A methionine flanked by a proline and a glycine marks a binding site on the target, a bacterial HicA family toxin from a type II toxin-antitoxin system. The site spans this methionine's loop and the helical surfaces on either side.

Target sequence: MNKAIKLREAMKNHPMGWHIDDLQVVARQHGITWRHDGGSHCVFIRLDGRTLPVPAHRPIKPVYIKKFLRLVAGE

Starting minibinder, 79 residues: METLLDELDHLDEDELPLFDAFMLAQYRHVRAAARRASGGREPSPEEMDAAYRRFVRTRRAERLYREFRRRVERRRAAA

Initially, the binder's first helix lay against target Pro15, Pro62 and Lys66, its second covered the loop around Met16, and its third reached Leu7, His14 and Trp18. All structures and binding effects described here were computed, and none was measured. Each trial mutated the best design so far, called the template.

## Trial 1: D14G

Asp14, in the binder's second helix, had no lasting contact with the target. With glycine there, the design ranked far worse, and the model could not place it reliably. Glycine's flexibility may have destabilized the helix, which can matter even away from the interface.

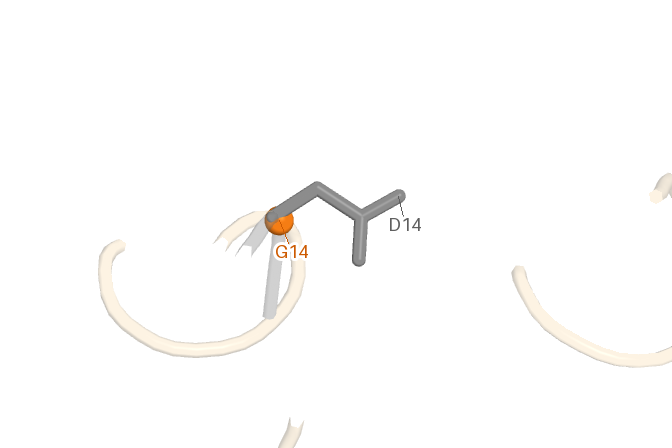
D14G overlaid on the earlier pose, with the old residue gray and the new one orange; target residues, blue in other close-ups, are too distant to be drawn. Each close-up shows one of several predicted models, with close polar atoms joined by dashes; the text follows the consensus of the predictions, so the two can differ.

## Trial 2: L4F

Leu4, in the binder's first helix, only grazed target Asn13. Phenylalanine was predicted to be helpful, and L4F entered the template. The ring rested on target Pro15, while binder Leu8 gained target Pro62 and binder Pro45 lost target Trp18. Aromatic rings stack well on proline, which probably explains the gain.

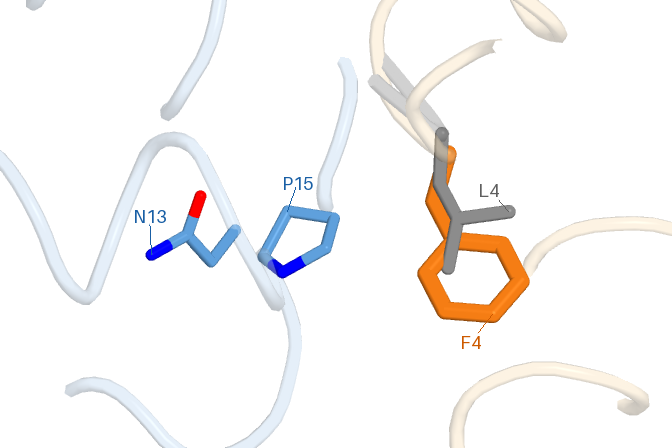
L4F beside target Asn13 and Pro15.

## Trial 3: D20N+M23Y

In the binder's second helix, Asp20 brushed target Met16, Lys61 and Pro62, while Met23 sat against target Pro15, Met16 and Pro62. Computed binding went down sharply with the pair. Binder Asn20 met target Lys61, and Tyr23 hydrogen-bonded to the target backbone at Pro15 and Gly17. Contacts elsewhere were reshuffled, with losses including the salt bridge from binder Glu46 to target Lys6. Added bulk or lost charge could have outweighed the new bonds.

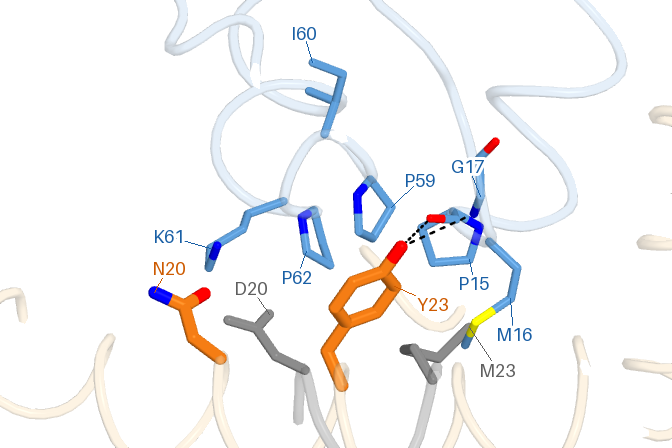
D20N+M23Y among target Pro15, Met16, Gly17 and Pro59 through Pro62.

## Trial 4: D20E

This mutation kept the charge of binder Asp20 but lengthened a side chain that skirted target Met16, Lys61 and Pro62. The variant scored below the template. Glu20 leaned on target Lys61 without forming a salt bridge, so its extra reach may not have repaid the cost of ordering a longer chain.

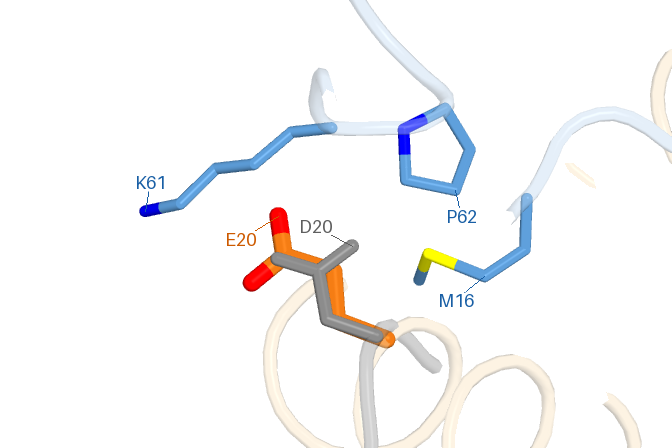
D20E near target Met16, Lys61 and Pro62.

## Trial 5: Q26P

Proline replaced binder Gln26, a second-helix residue with no persistent target partner. The mutation was predicted to be very harmful, and no dependable complex emerged. Proline cannot donate a backbone hydrogen bond and probably distorted the helix.

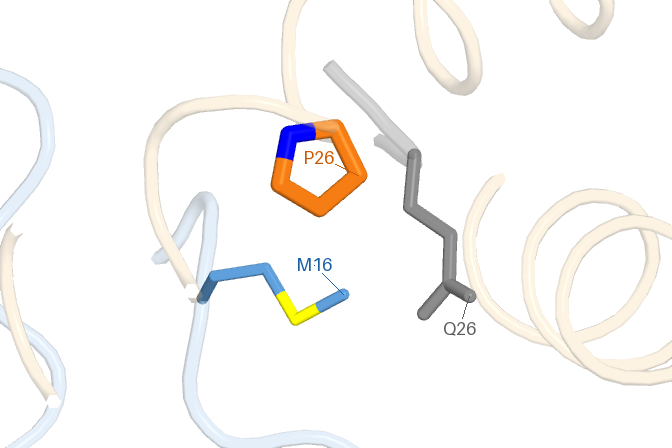
Q26P near target Met16.

## Trial 6: D9Y

Asp9, in the binder's first helix, formed salt bridges with target Lys66 and Arg70. Tyrosine made the design far less likely to bind, by the model, and left its placement uncertain. A bulky neutral ring presumably could not replace a carboxylate between two positive charges.

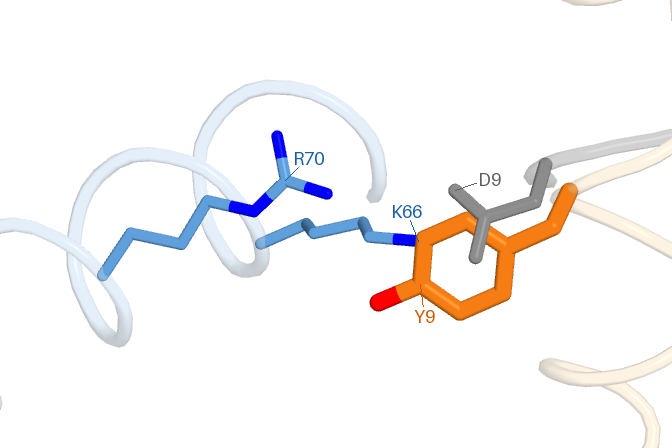
D9Y overlaid on the earlier pose, with target Lys66 and Arg70.

## Trial 7: F4Y+D49S

Binder Phe4 rested on target Pro15, and Asp49, in the binder's third helix, hydrogen-bonded to target His14. Together the mutations were predicted to be harmless but offered no gain, so the template stayed. Tyr4 and Ser49 preserved those interactions, suggesting that a similar ring and another short polar group could fill the same roles.

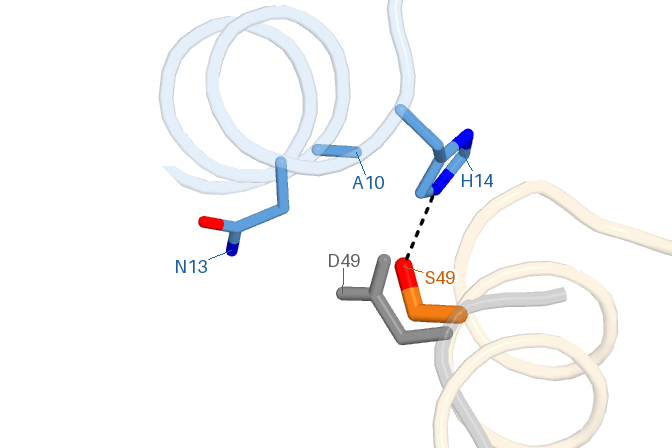
D49S with target Ala10, Asn13 and His14.

## Trial 8: D49E+Y52M

Two residues of the binder's third helix shared target His14, Asp49 through a hydrogen bond and Tyr52 through packing. The double mutant scored above the template and replaced it. Met52 stayed against target His14, while Glu49 lay on target Ala10 and Asn13. Binder Pro45 regained target Trp18, and binder Arg53 reached target Asn13. The helix may have settled more comfortably, though this trial alone could not credit either mutation.

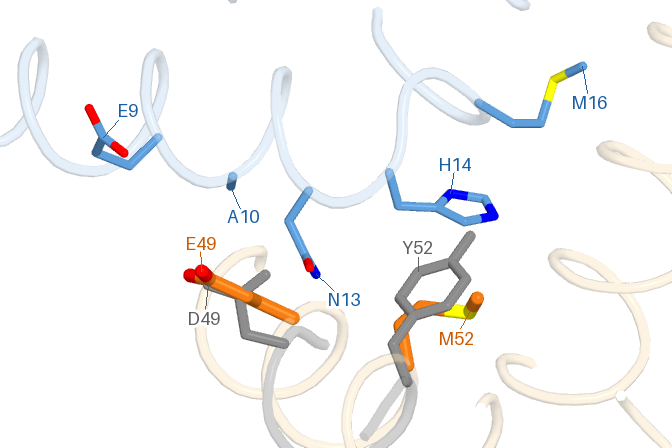
D49E+Y52M with target Glu9, Ala10, Asn13, His14 and Met16.

## Trial 9: Y27F

Tyr27, in the binder's second helix, covered target His14, Met16 and Gly17. Removing its hydroxyl sent computed binding steeply down. Phe27 kept the latter two partners but lost His14, and binder Leu24, Pro45 and Arg53 parted from target Met16, Trp18 and Asn13, respectively. The hydroxyl may have helped position the helices, although no hydrogen bond to the target accounted for this.

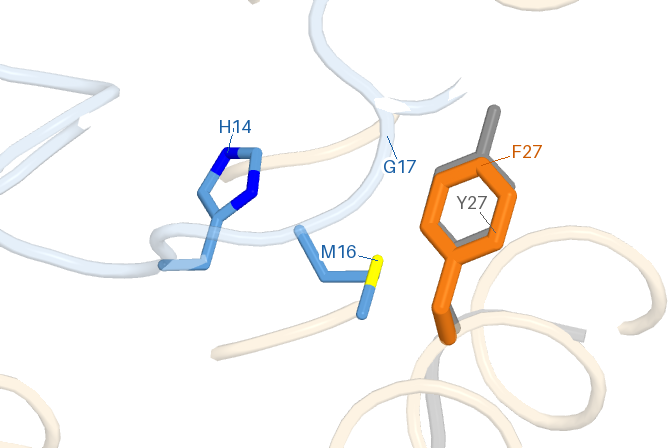
Y27F against target His14, Met16 and Gly17.

## Trial 10: L16Y

Leu16, in the binder's second helix, made a hydrophobic contact with target Val63. The tyrosine variant ranked far worse and had no well-defined binding arrangement. Its larger, more polar side chain probably fitted poorly where leucine had met valine.

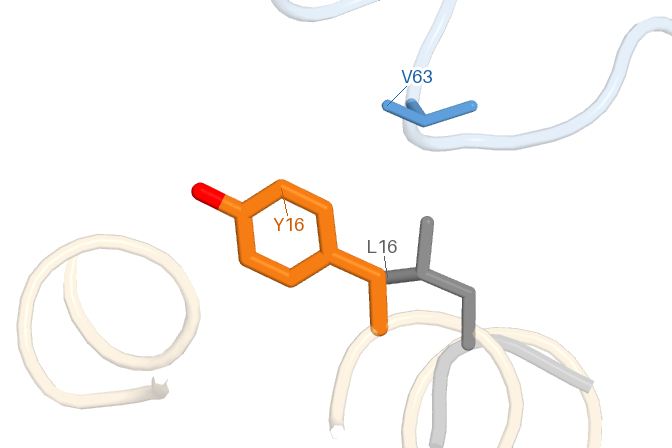
L16Y beside target Val63.

## Trial 11: R53G

Arg53, in the binder's third helix, lay along target Asn13. Glycine was predicted to be strongly harmful, leaving the complex unresolved. Either the missing side chain or a weakened helix could have been responsible.

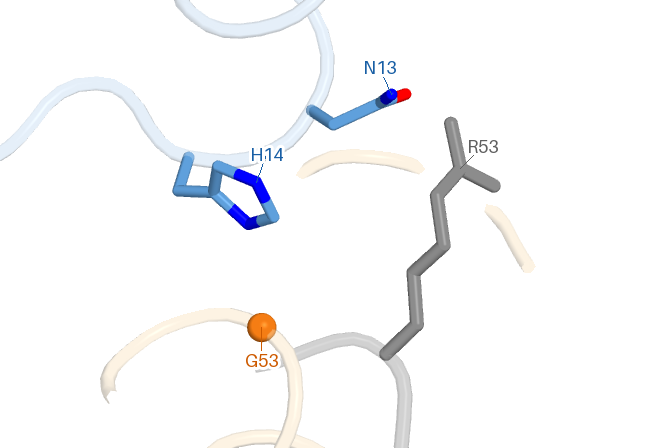
R53G near target Asn13 and His14.

## Trial 12: L8I+Y27T

Binder Leu8 touched target Pro62 and Lys66 from the first helix, while binder Tyr27 covered target His14, Met16 and Gly17. The pair scored far below the template, with no trustworthy placement. Isoleucine and threonine both branch near the backbone, which can disfavor helices, and the ring at position 27 was gone. These possible costs could not be separated.

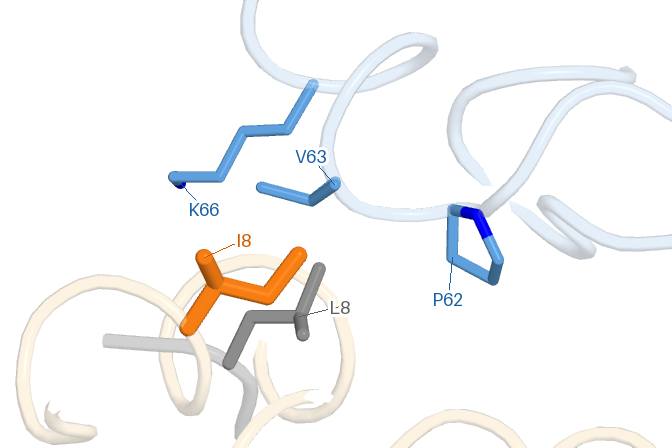
L8I with target Pro62, Val63 and Lys66.

## Trial 13: D9I+Y27F

Binder Asp9 paired with target Lys66 and Arg70, and binder Tyr27 lay over the target's Met16 loop. Changing both made binding much less likely, by the model, which found no convincing arrangement. Y27F had already fared badly alone, so any added cost of losing the salt bridges remained an inference.

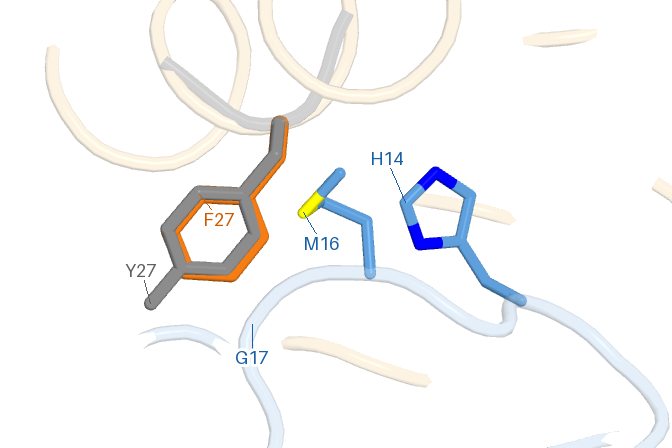
Y27F overlaid on the earlier pose, with target His14, Met16 and Gly17.

## Trial 14: E49D

Binder Glu49, lying on target Ala10 and Asn13, was returned to aspartate. Computed binding went up, and this design became the template. Asp49 still touched Ala10 and now hydrogen-bonded to Asn13, probably because the shorter chain placed its carboxylate better. The design differed from the trial 2 template only by Y52M, identifying that mutation as the helpful part of trial 8.

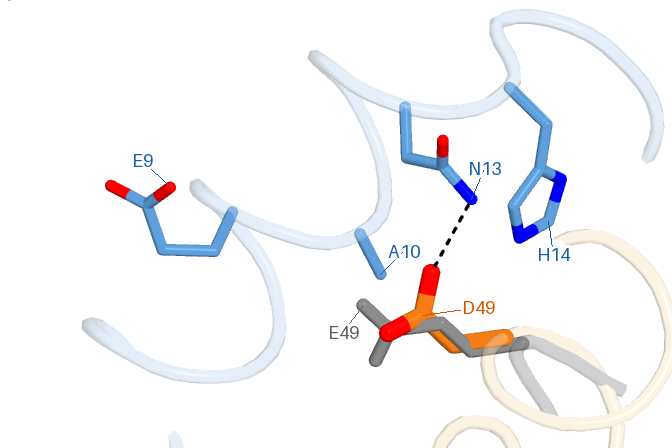
E49D with target Glu9, Ala10, Asn13 and His14.

## Trial 15: D49M

Methionine replaced binder Asp49, which touched target Ala10 and hydrogen-bonded to Asn13. The variant ranked worse. Met49 spread across target Glu9, Ala10 and Asn13, and more packing appeared elsewhere, but the hydrogen bond vanished and binder Pro45 lost target Trp18. Broader contact apparently did not compensate.

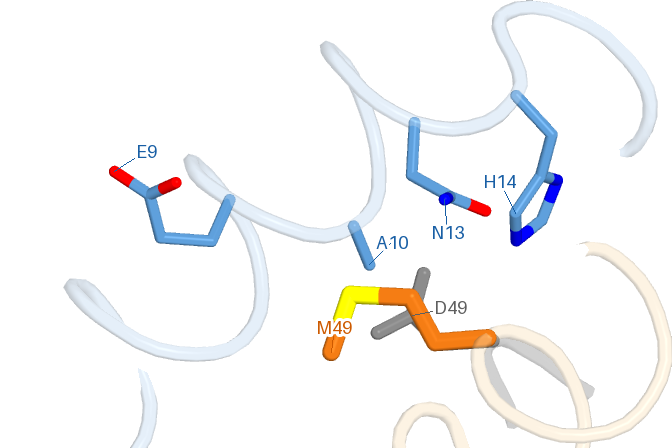
D49M alongside target Glu9, Ala10, Asn13 and His14.

## Trial 16: F4H+Y27H

In this template, binder Phe4 met target His14 and Pro15, and binder Tyr27 met target Met16 and Gly17. The two histidines together were predicted to be very harmful. His4 held no stable contact, and His27 retained only Met16. Binder Asp6 and Asp20 gained salt bridges to target Lys66 and Lys61, but packing shifted elsewhere. The smaller, more polar rings probably covered the loop less well, though neither was tested alone.

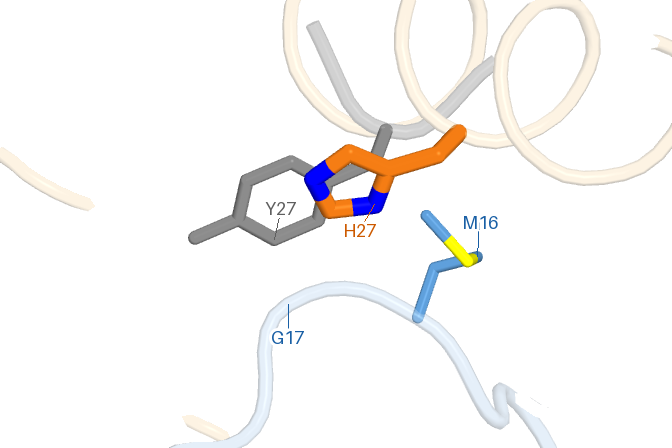
Y27H beside target Met16 and Gly17.

## Trial 17: D49H

Binder Asp49, the partner of target Ala10 and Asn13, became histidine. Computed binding went down. His49 touched both residues but made no hydrogen bond, again suggesting that polar geometry mattered more here than bulk.

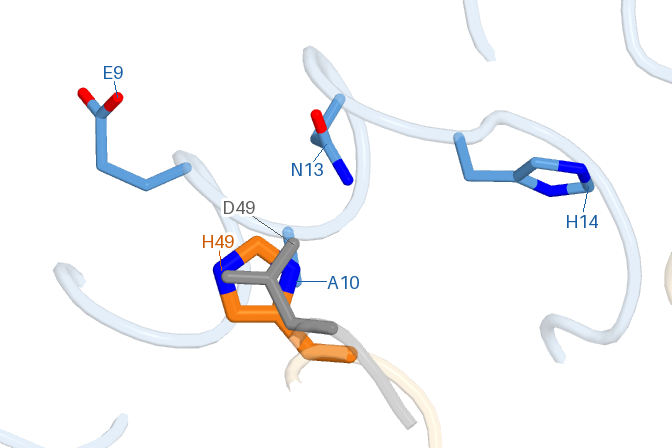
D49H near target Glu9, Ala10, Asn13 and His14.

## Trial 18: F19Y

Phe19, in the binder's second helix, pressed against target Pro62. With an added hydroxyl, the design scored far below the template. Tyr19 still met Pro62, but binder Leu8 lost that proline, and binder Leu5 gained a backbone hydrogen bond to target Lys66. These modest shifts hardly explained so large a drop, and burying the hydroxyl may have been costly.

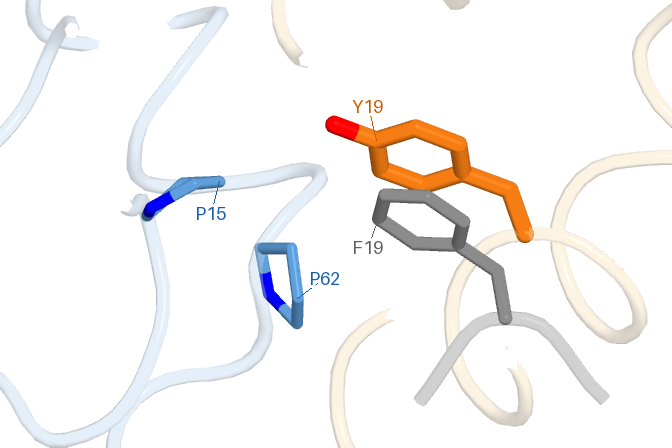
F19Y with target Pro15 and Pro62.

## Trial 19: D20L

Leucine replaced binder Asp20 at the fringe of target Met16, Lys61 and Pro62. The design ranked far worse and could not be positioned with confidence. Alongside the earlier substitutions here, this suggested a preference for both short length and negative charge near target Lys61.

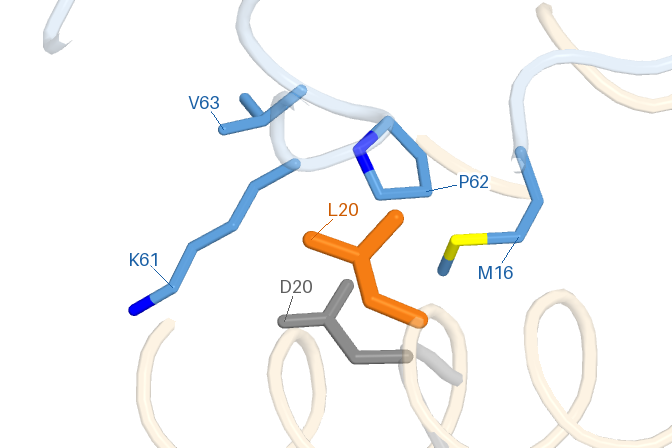
D20L overlaid on the earlier pose, with target Met16, Lys61, Pro62 and Val63.

## The resulting design

The best design came from trial 14 and differed from the start by L4F+Y52M. It ranked far better than the starting binder, and its interface was predicted with confidence.

Final sequence: METFLDELDHLDEDELPLFDAFMLAQYRHVRAAARRASGGREPSPEEMDAAMRRFVRTRRAERLYREFRRRVERRRAAA

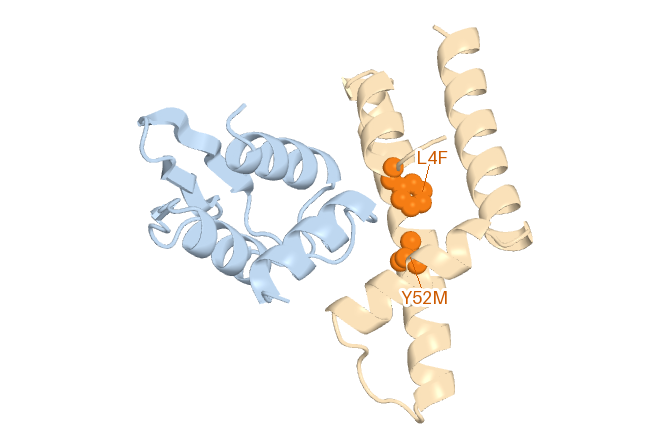
The final complex, with the target pale blue, the binder pale orange and the side chains changed by L4F+Y52M as orange spheres.

The predictions favored hydrophobic cover for the target's loop from His14 to Gly17. On the binder, this meant phenylalanine or perhaps tyrosine at position 4, tyrosine specifically at 27 and methionine at 52, supported by Met23 and Leu24. Binder Leu8, Leu16 and Phe19 covered target Pro62 and Val63. Short polar side chains completed the interface, with binder Asp9 facing target Lys66 and Arg70, and binder Asp49 hydrogen-bonding to target Asn13.

The predictions disfavored longer side chains at binder position 49, tyrosine at 9, 16 or 19, and every replacement tried for Asp20. They also argued against glycine or proline within the binder's helices, even at positions with no lasting target contact.